Antibody Fv designs against an archaeal clan AA aspartic protease

The Fv covers a patch of strands and adjoining loops on a clan AA aspartic protease from Archaea, where hydrophobic side chains lie among acidic and basic ones. All structures here are predictions, and every effect on binding is computed from them rather than measured.

Target sequence: MKGFFRLGSPIIELKIEGRKVEALLDTGFNGHILLPNSIIQELGLDQIGISDYVTASGDNSFTKVYAGKILFLEEEIEVPILSTDADFALAGMELFDSCKIMIERKKEIVEVVKSR

Starting Fv: VH: DVQLQESGPSLVKPSQTLSLTCSVTGDSIRSSLNSWIRKFPGNRLEYMGFVLGYGYTRYNPSLKSRISITRDTSKNQYYLDLNSVTTEDTATYYCANNAGRYWGQGTLVTVSA VL: DIVLTQSPATLSVTPGNSVSLSCRASQSVENVLHWYQQKSHESPRLLIKYASTLLSGIPSRFSGSGSGTDFTLSINSVETEDFGMYFCQQNNGQAITFGGGTKLEIK

Predicted starting complex, target first:
């Protein structure tokens, strides 16, 4: 899959339950997908639980976890989706577990392919 | 049509590992929430856990030290391993898809010496 | 874990009468509560999701209500095919849990 740059940041386009969603490719996000609550509600995604995590300050934090079907590298897969109050989506490293990611900042190239 | 079928032993000895297979047809486990639920004698249900197509799992905390749910997407199968079983693990085991939308017929597993 | 307490444990009813089954959560599950039916020798069947949303193909005599901690499944004019076990389930905790069930039986 090919992405693009927007304002110096790498973006990929995901299709989540048939809806196109632009997501920031975030190597610092250690999950699959973080999605705005408004989009989760628009798509009617099913809640599959809650997740706890510890912030850098050591405080516990919780967010709702949803399940959603995405089209990723020509495959339809069911992945966990975390919710956010922010108005942008993230694609994290768990989504890319079996992938190569190529980013050339000067040429504004973003590519994601299956490893091997 | 989506169909699920459990398979595995009907009798397991205490301290052994209970291993079950769910075979799925009519849908891909890659694009599904693939769960295991069991029903004890006396009609009590317990949600054991699930695996998503990418390998993400969630387990019932009461089972976390003993349970493993895995999948093989090339065979369209997912699996339950429950270690160190006791007679209290005697139950009918169900596989279910999409959080209970589709169910297998269930398989009775008896744990006895 | 969120404990779901169902009452009564057994409910005897003459066909044609209406019934209500209770599910109470030990803490708020918001609306993330689902109802299942299990008849003898059958697998569970999802009836209602998110407290009140009836699944396609489920008879309209079934309805659900409630939010937070107190939930009700209602069956208007019970039919002979409705006898069996009814379970509530929640997905708003760290563990997915079921209630203990209500057996609906002929009076």
């Amino acid at each position: 899959m090919k992405g693009f740059f927007r304002l110096g940041s790498p973006i990929i386009e995901l299709k989540i339950e048939g809806r196109k969603v632009e997501a920031l490719l975030d190597t610092g996000f250690n999950g699959h997908i973080l999605l705005p609550n408004s989009i989760i509600q628009e798509l009617g995604l099913d809640q599959i639980g809650i997740s706890d995590y510890v912030t850098a300050s050591g405080d516990n934090s919780f967010t709702k976890v949803y399940a959603g079907k995405i089209l990723f590298l020509e495959e339809e897969i069911e992945v966990p989706i975390l919710s956010t109050d922010a108005d942008f989506a993230l694609a994290g490293m768990e989504l890319f577990d079996s992938c190569k990611i190529m980013i050339e900042r000067k040429k504004e190239i973003v590519e994601v392919v299956k490893s091997r | 049509d989506v169909q699920l079928q459990e398979s595995g032993p009907s009798l397991v000895k205490p301290s052994q590992t209970l291993s079950l297979t769910c075979s799925v047809t009519g849908d891909s486990i890659r694009s599904s929430l693939n769960s295991w639920i069991r029903k004890f004698p006396g009609n009590r249900l317990e949600y054991m856990g699930f695996v998503l197509g990418y390998g993400y799992t969630r387990y019932n905390p009461s089972l976390k030290s003993r349970i493993s749910i895995t999948r093989d997407t090339s065979k369209n199968q997912y699996y339950l391993d429950l270690n160190s079983v006791t007679t209290e693990d005697t139950a009918t085991y169900y596989c279910a898809n999409n959080a209970g939308r589709y169910w297998g017929q269930g398989t009775l597993v008896t744990v006895s010496a | 874990d969120i404990v779901l307490t169902q009452s009564p444990a057994t409910l005897s009813v003459t066909p044609g009468n209406s019934v209500s089954l209770s599910c109470r959560a030990s803490q708020s599950v918001e609306n993330v509560l689902h109802w299942y039916q299990q008849k003898s020798h059958e697998s569970p069947r999802l009836l209602i999701k998110y407290a009140s949303t009836l699944l396609s193909g489920i008879p309209s005599r079934f309805s659900g209500s409630g939010s937070g901690t107190d939930f009700t499944l209602s069956i208007n004019s019970v039919e002979t095919e409705d006898f069996g076990m009814y379970f509530c389930q929640q997905n708003n905790g760290q563990a997915i849990t079921f209630g203990g069930g209500t057996k609906l039986e002929i009076k």

Binder residues are labelled VH or VL and numbered sequentially along each chain, not by an antibody scheme. Unlabelled residues belong to the target. At the start, CDR-H1 and CDR-H2 lie along the strand from Glu75 to Pro80, while the VL loops meet Asp46, Gln47 and Lys64. Each mutant is made from, and compared with, the best design so far, called the baseline.

1. VH Ala99→Asn changes a CDR-H3 residue that has no steady contact with the target. The mutant ranks about level with the baseline, and the change is not kept. Asparagine finds no lasting partner either, so its amide probably has nothing to contribute here.

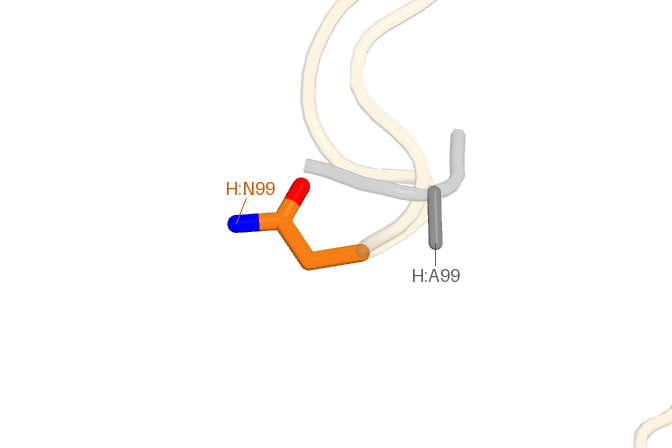
VH Ala99→Asn, with no target residue near enough to draw; close-ups show the old side chain in gray, the new one in orange and target residues in blue. Throughout, dashed lines are the polar contacts of just the one model drawn; some don't hold up in repeat predictions, and the text doesn't count them.

2. VH Arg30→Leu replaces a CDR-H1 arginine that forms a salt bridge with Glu75, rests against Ile77 and shares a backbone hydrogen bond with Glu78. The mutant is predicted to bind much more tightly and becomes the baseline. Leucine gives up the salt bridge but keeps the other contacts. A compact hydrocarbon side chain probably suits Ile77 better, and a salt bridge can be worth little when its charges are equally well served by water.

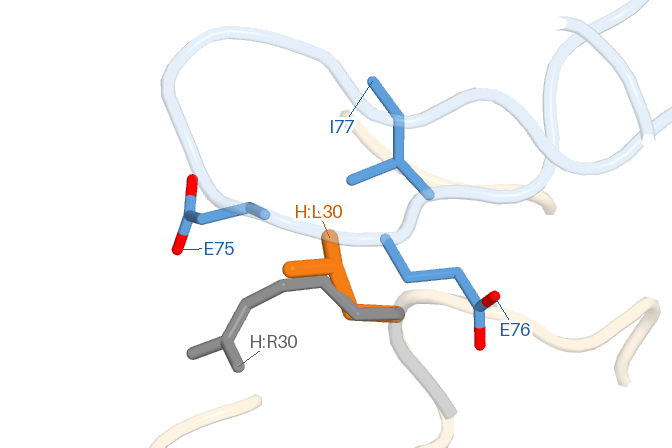
VH Arg30→Leu beside Glu75, Glu76 and Ile77.

3. VL Gln94→Glu puts a negative charge in CDR-L3, where glutamine only grazes Ile50, Asp52 and Phe62. Predicted affinity is essentially unchanged, so glutamine stays. Glutamate brushes Ile50 alone, and the position seems too peripheral for the charge to matter.

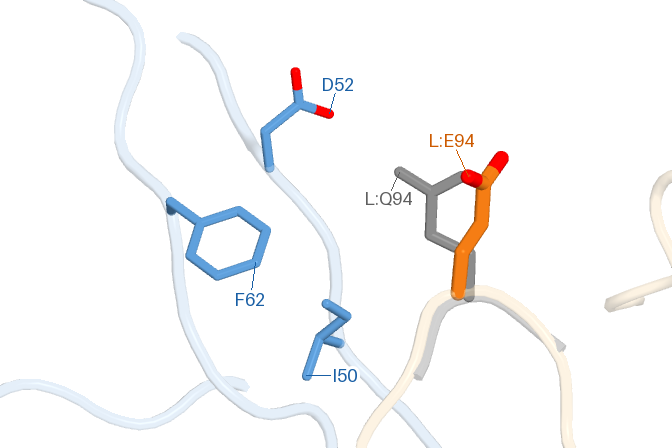
VL Gln94→Glu near Ile50, Asp52 and Phe62.

4. VL Asn91→Ser shortens a CDR-L3 residue that hydrogen-bonds to Gln47 through both its backbone and its side chain. This change is expected to enhance affinity and is carried forward. Serine keeps the bond made by its backbone, contacts Ile48 and adds a backbone-to-backbone hydrogen bond with Gly49. Across the interface, VH Leu52 reaches Ala67, while VH Tyr54 meets His32 and takes over a backbone bond to Glu78 from VH Gly53. The smaller side chain may let the loop settle closer to the target strand.

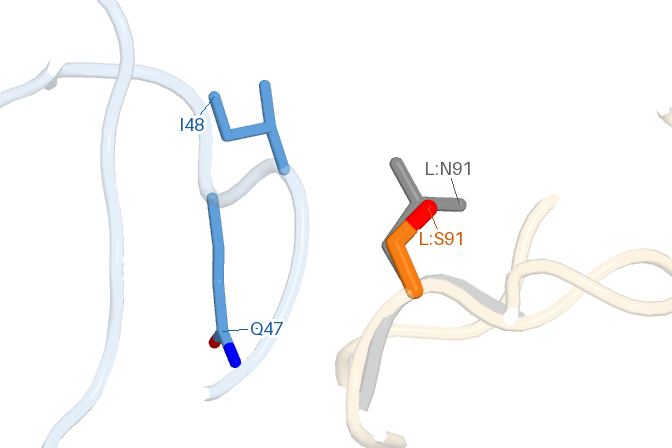
VL Asn91→Ser beside Gln47 and Ile48.

5. VH Tyr56→Leu exchanges a CDR-H2 ring that lies against His32 and Pro80 for an aliphatic side chain. The mutant ranks lower, and tyrosine is retained. Leucine touches Pro80 but not His32, and the neighbouring contacts that VH Leu52 and VH Tyr54 gained in mutant 4 revert. A broad, flat ring probably covers this surface better, as aromatic rings often stack well on proline.

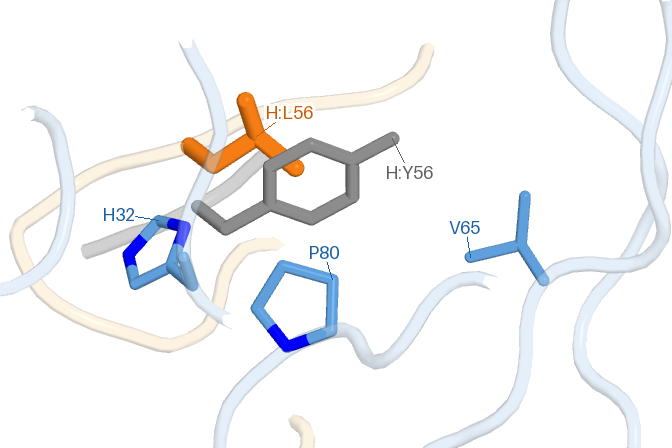
VH Tyr56→Leu with His32, Val65 and Pro80.

6. VH Tyr54→Ser/VH Tyr56→Trp/VL Gln94→Tyr alters CDR-H2 and CDR-L3 together. VH Tyr54 touches His32, Ile77, Val79 and Leu95 and hydrogen-bonds to the backbones of Glu78 and Leu95. VH Tyr56 lies against His32 and Pro80, and VL Gln94 against Ile50. The combination is predicted to bind better, and all three changes enter the baseline. VH Ser54 retains only the Val79 contact and the backbone bond to Glu78, but its hydroxyl also bonds to the Glu78 backbone. VH Trp56 covers Val65 and Pro80, VL Tyr94 skims Ile50, and VH Leu52 trades Ala67 for Ile48. A small polar residue beside a large ring may fit the strand well, but no single change can be given the credit.

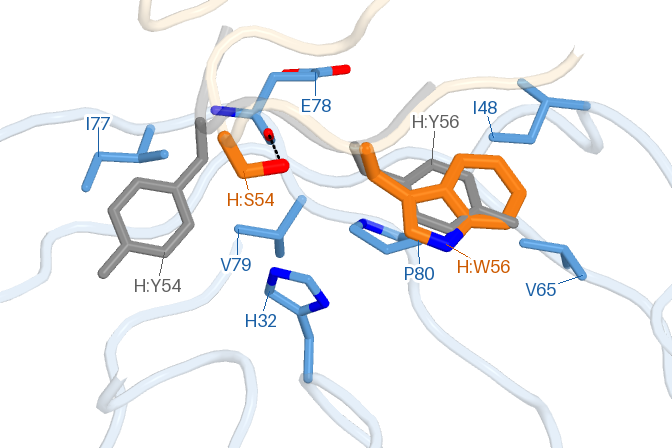
VH Tyr54→Ser/VH Tyr56→Trp among His32, Ile48, Val65 and Ile77 to Pro80.

7. VH Gly53→Trp places a large side chain in CDR-H2, where glycine makes only glancing contact with Ile77 and Glu78. Predicted binding is much weaker, and the change is dropped. Tryptophan merely brushes Glu78. Although VH Leu33 gains a hydrogen bond to Glu78, VH Leu30 loses its contacts with Glu75 and Ile77, and VH Ser31 its contact with Lys69. The bulk apparently unseats CDR-H1 while finding little surface of its own.

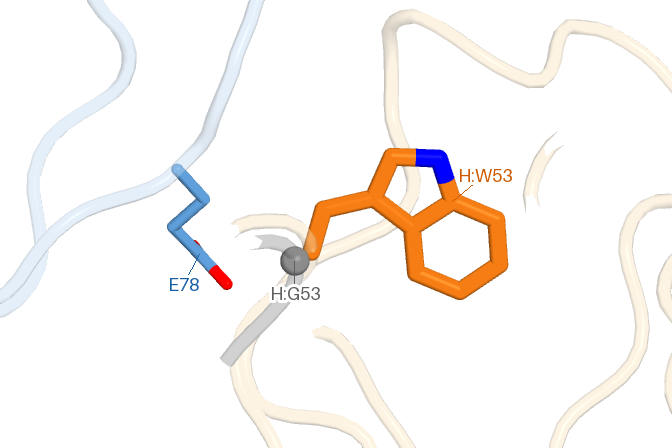
VH Gly53→Trp next to Glu78.

8. VH Ser32→Ala removes the hydroxyl from a CDR-H1 residue in marginal contact with Glu78. The mutant is predicted to bind about as well as the baseline, which stays as it is. Alanine makes the same faint contact, suggesting that the hydroxyl adds little.

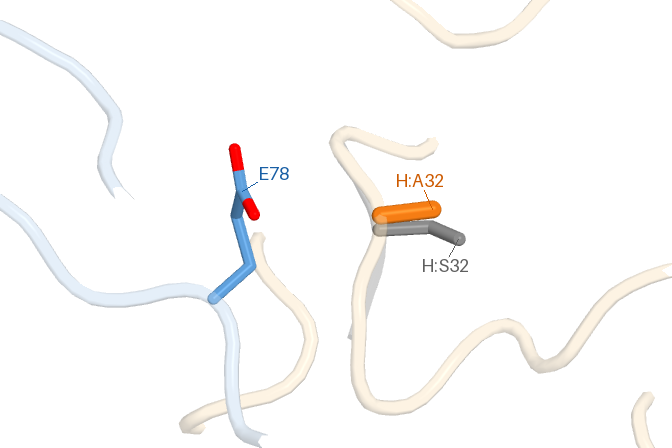
VH Ser32→Ala near Glu78.

9. VH Leu52→Pro changes a CDR-H2 residue nestled among Ile48, Glu78, Val79 and Pro80. The change is expected to reduce affinity and is not adopted. Proline reaches only Glu78, and VH Ser31 loses Lys69, though VL Ser91 regains a contact with Ile48. Proline is probably too short to span the hydrophobic residues that leucine joins, and it may also constrain the loop.

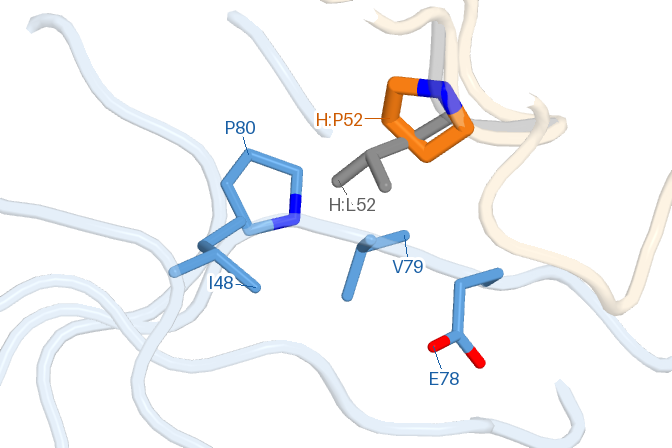
VH Leu52→Pro among Ile48, Glu78, Val79 and Pro80.

10. VL Gly93→Ala adds a methyl group in CDR-L3, where glycine lightly touches Gly49 and Ile50. This mutant is predicted to bind worse, so glycine remains. Alanine makes the same light contacts, and VL Tyr50 picks up contact with Asp46. The contacts do not explain the loss; the loop may need a backbone shape that glycine adopts more easily.

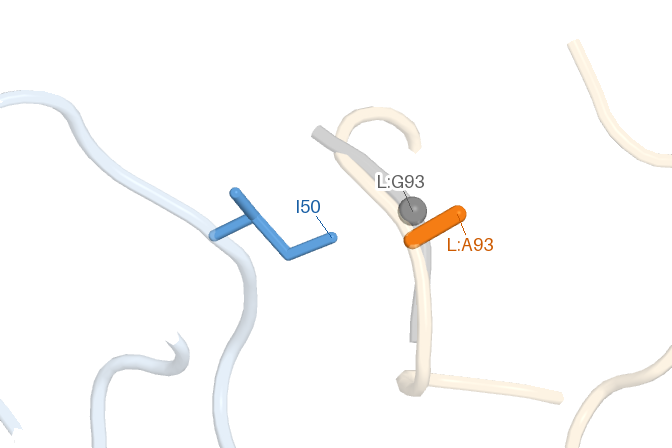
VL Gly93→Ala beside Ile50.

11. VL Val32→Asn makes a CDR-L1 residue polar where it rests against Gln47. The ranking hardly moves, and valine is kept. Asparagine hydrogen-bonds to Gln47, and VL Asn92 now bonds to Gln47 through its backbone instead of its side chain. However, VL Tyr50 loses its bond to the Gln47 backbone and VL Ser91 its bond to Gly49. The gains and losses appear to cancel.

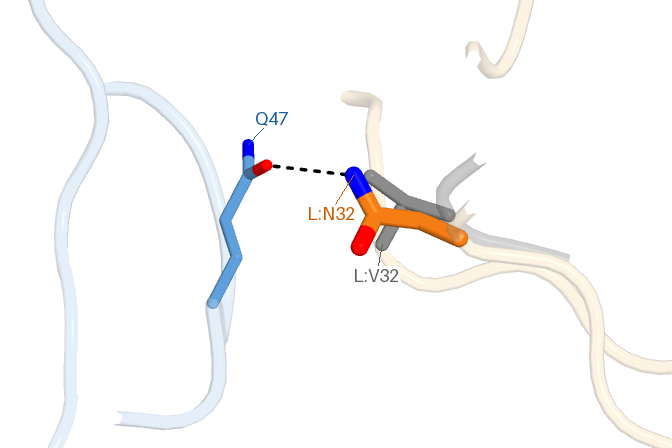
VL Val32→Asn beside Gln47.

12. VH Ser31→Thr/VH Ser32→Ala/VL Gly93→Ala combines changes in CDR-H1 and CDR-L3. VH Ser31 sits against Lys69 and Glu76, VH Ser32 grazes Glu78, and VL Gly93 grazes Gly49 and Ile50. The mutant ranks below the baseline and is set aside. Each new residue keeps its predecessor's contacts, so these offer no explanation. VL Gly93→Ala ranks lower on its own and could account for the result, whereas VH Ser32→Ala alone is neutral. The effect of the threonine is not isolated.

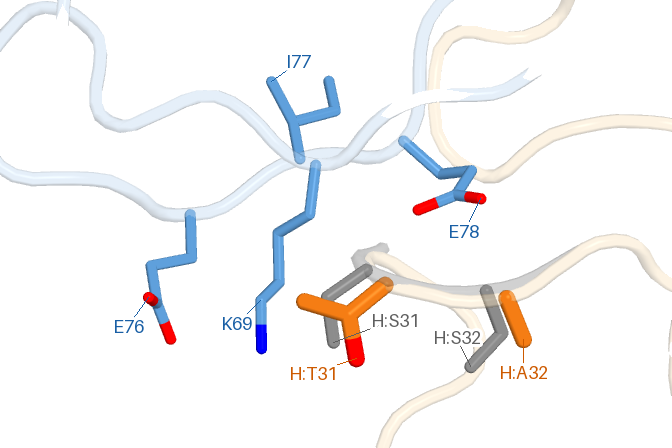
VH Ser31→Thr/VH Ser32→Ala with Lys69, Glu76, Ile77 and Glu78.

13. VH Ser31→Asn/VH Phe50→Glu/VL Tyr94→Val changes residues in CDR-H1, CDR-H2 and CDR-L3. VH Ser31 contacts Lys69 and Glu76, VH Phe50 lies against Ile48, and VL Tyr94 skims Ile50. Together the changes are expected to reduce affinity sharply, and none is kept. VH Asn31 holds the old contacts and adds a hydrogen bond to Glu76, while VL Val94 brushes Ile50 and Phe62. VH Glu50 scarcely reaches Ile48, which also loses its contact with VH Leu52. Replacing a ring with a charge beside this hydrophobic residue is a plausible cause, though that change is not tested alone.

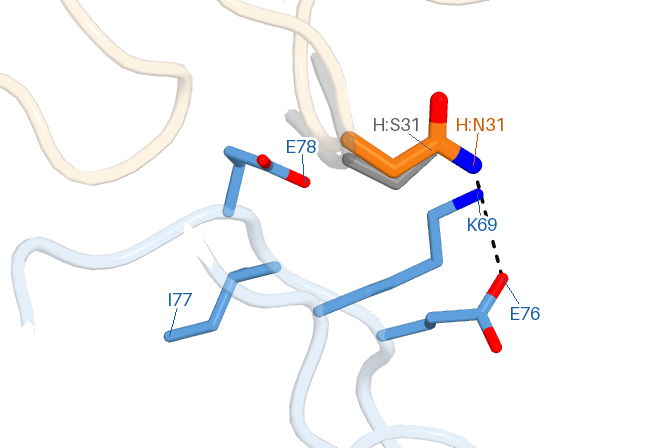
VH Ser31→Asn with Lys69, Glu76, Ile77 and Glu78.

14. VL Gly93→Gln introduces a long polar side chain at the CDR-L3 glycine that lightly touches Gly49 and Ile50. The mutant ranks far lower, leaving the baseline unchanged. Glutamine makes no better contact than glycine. VL Asn92 gains a hydrogen bond to Gln47, but VH Leu52 loses Ile48 and VH Arg58 loses its bond to the Ile50 backbone. Taken with the alanine result, this suggests that a side chain here disturbs the fit, and a larger one more so.

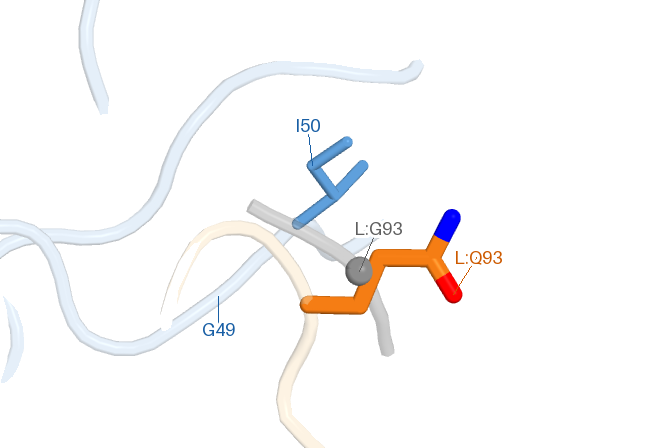
VL Gly93→Gln beside Gly49 and Ile50.

15. VH Ser54→Arg lengthens and charges the CDR-H2 residue that touches Val79 and bonds to the Glu78 backbone through both its own backbone and its hydroxyl. The mutant is predicted to bind more weakly, and serine stays. Arginine reaches Ile77 and the Leu95 backbone, much as the earlier tyrosine does, but gives up the serine's contacts. VH Leu30 also loses Glu75, and VH Leu52 loses Ile48. Close bonding to the strand seems to be worth more than the extra reach.

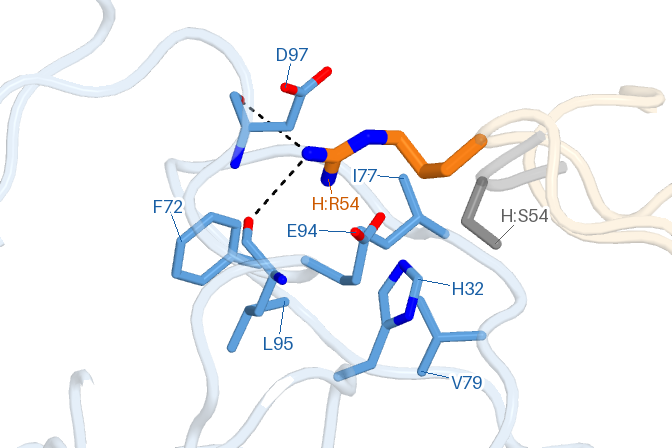
VH Ser54→Arg with nearby His32, Phe72, Ile77, Val79, Glu94, Leu95 and Asp97.

The best design overall is mutant 6, which carries VH Arg30→Leu/VH Tyr54→Ser/VH Tyr56→Trp/VL Asn91→Ser/VL Gln94→Tyr. It ranks far above the starting Fv, and its interface is predicted with confidence.

Final Fv: VH: DVQLQESGPSLVKPSQTLSLTCSVTGDSILSSLNSWIRKFPGNRLEYMGFVLGSGWTRYNPSLKSRISITRDTSKNQYYLDLNSVTTEDTATYYCANNAGRYWGQGTLVTVSA VL: DIVLTQSPATLSVTPGNSVSLSCRASQSVENVLHWYQQKSHESPRLLIKYASTLLSGIPSRFSGSGSGTDFTLSINSVETEDFGMYFCQQSNGYAITFGGGTKLEIK

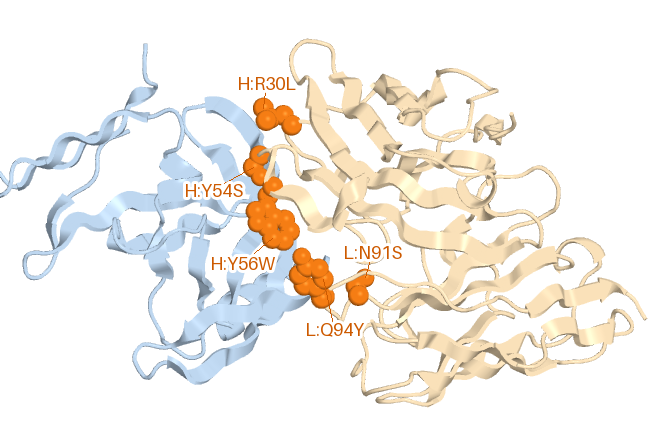
The final complex, with the target in pale blue, the binder in pale orange and side chains that differ from the start as orange spheres.

On this target, the predictions favor hydrophobic cover combined with hydrogen bonds to the strand backbones. Ile77 suits leucine at VH 30, even at the cost of a salt bridge. Ile48 is covered by VH Leu33, VH Phe50 and VH Leu52, the last of which also spans Val79 and Pro80. Pro80 appears to prefer an aromatic ring at VH 56. Small serines at VH 54 and VL 91 accompany backbone bonds to Glu78 and Gly49. Polar contacts complete the modelled interface, although their worth is not tested separately: VH Arg58 with the Ile50 backbone, VL Glu30 with Lys64, VL Tyr50 with Asp46 and Gln47, and VL Asn92 with Gln47.

The predictions favor keeping glycine at VH 53 and VL 93, despite how little each touches. They disfavor proline at VH 52, arginine at VH 54, leucine at VH 56 and, less certainly, a charge at VH 50. The single changes tried at VH 32, VH 99, VL 32 and VL 94 make little predicted difference.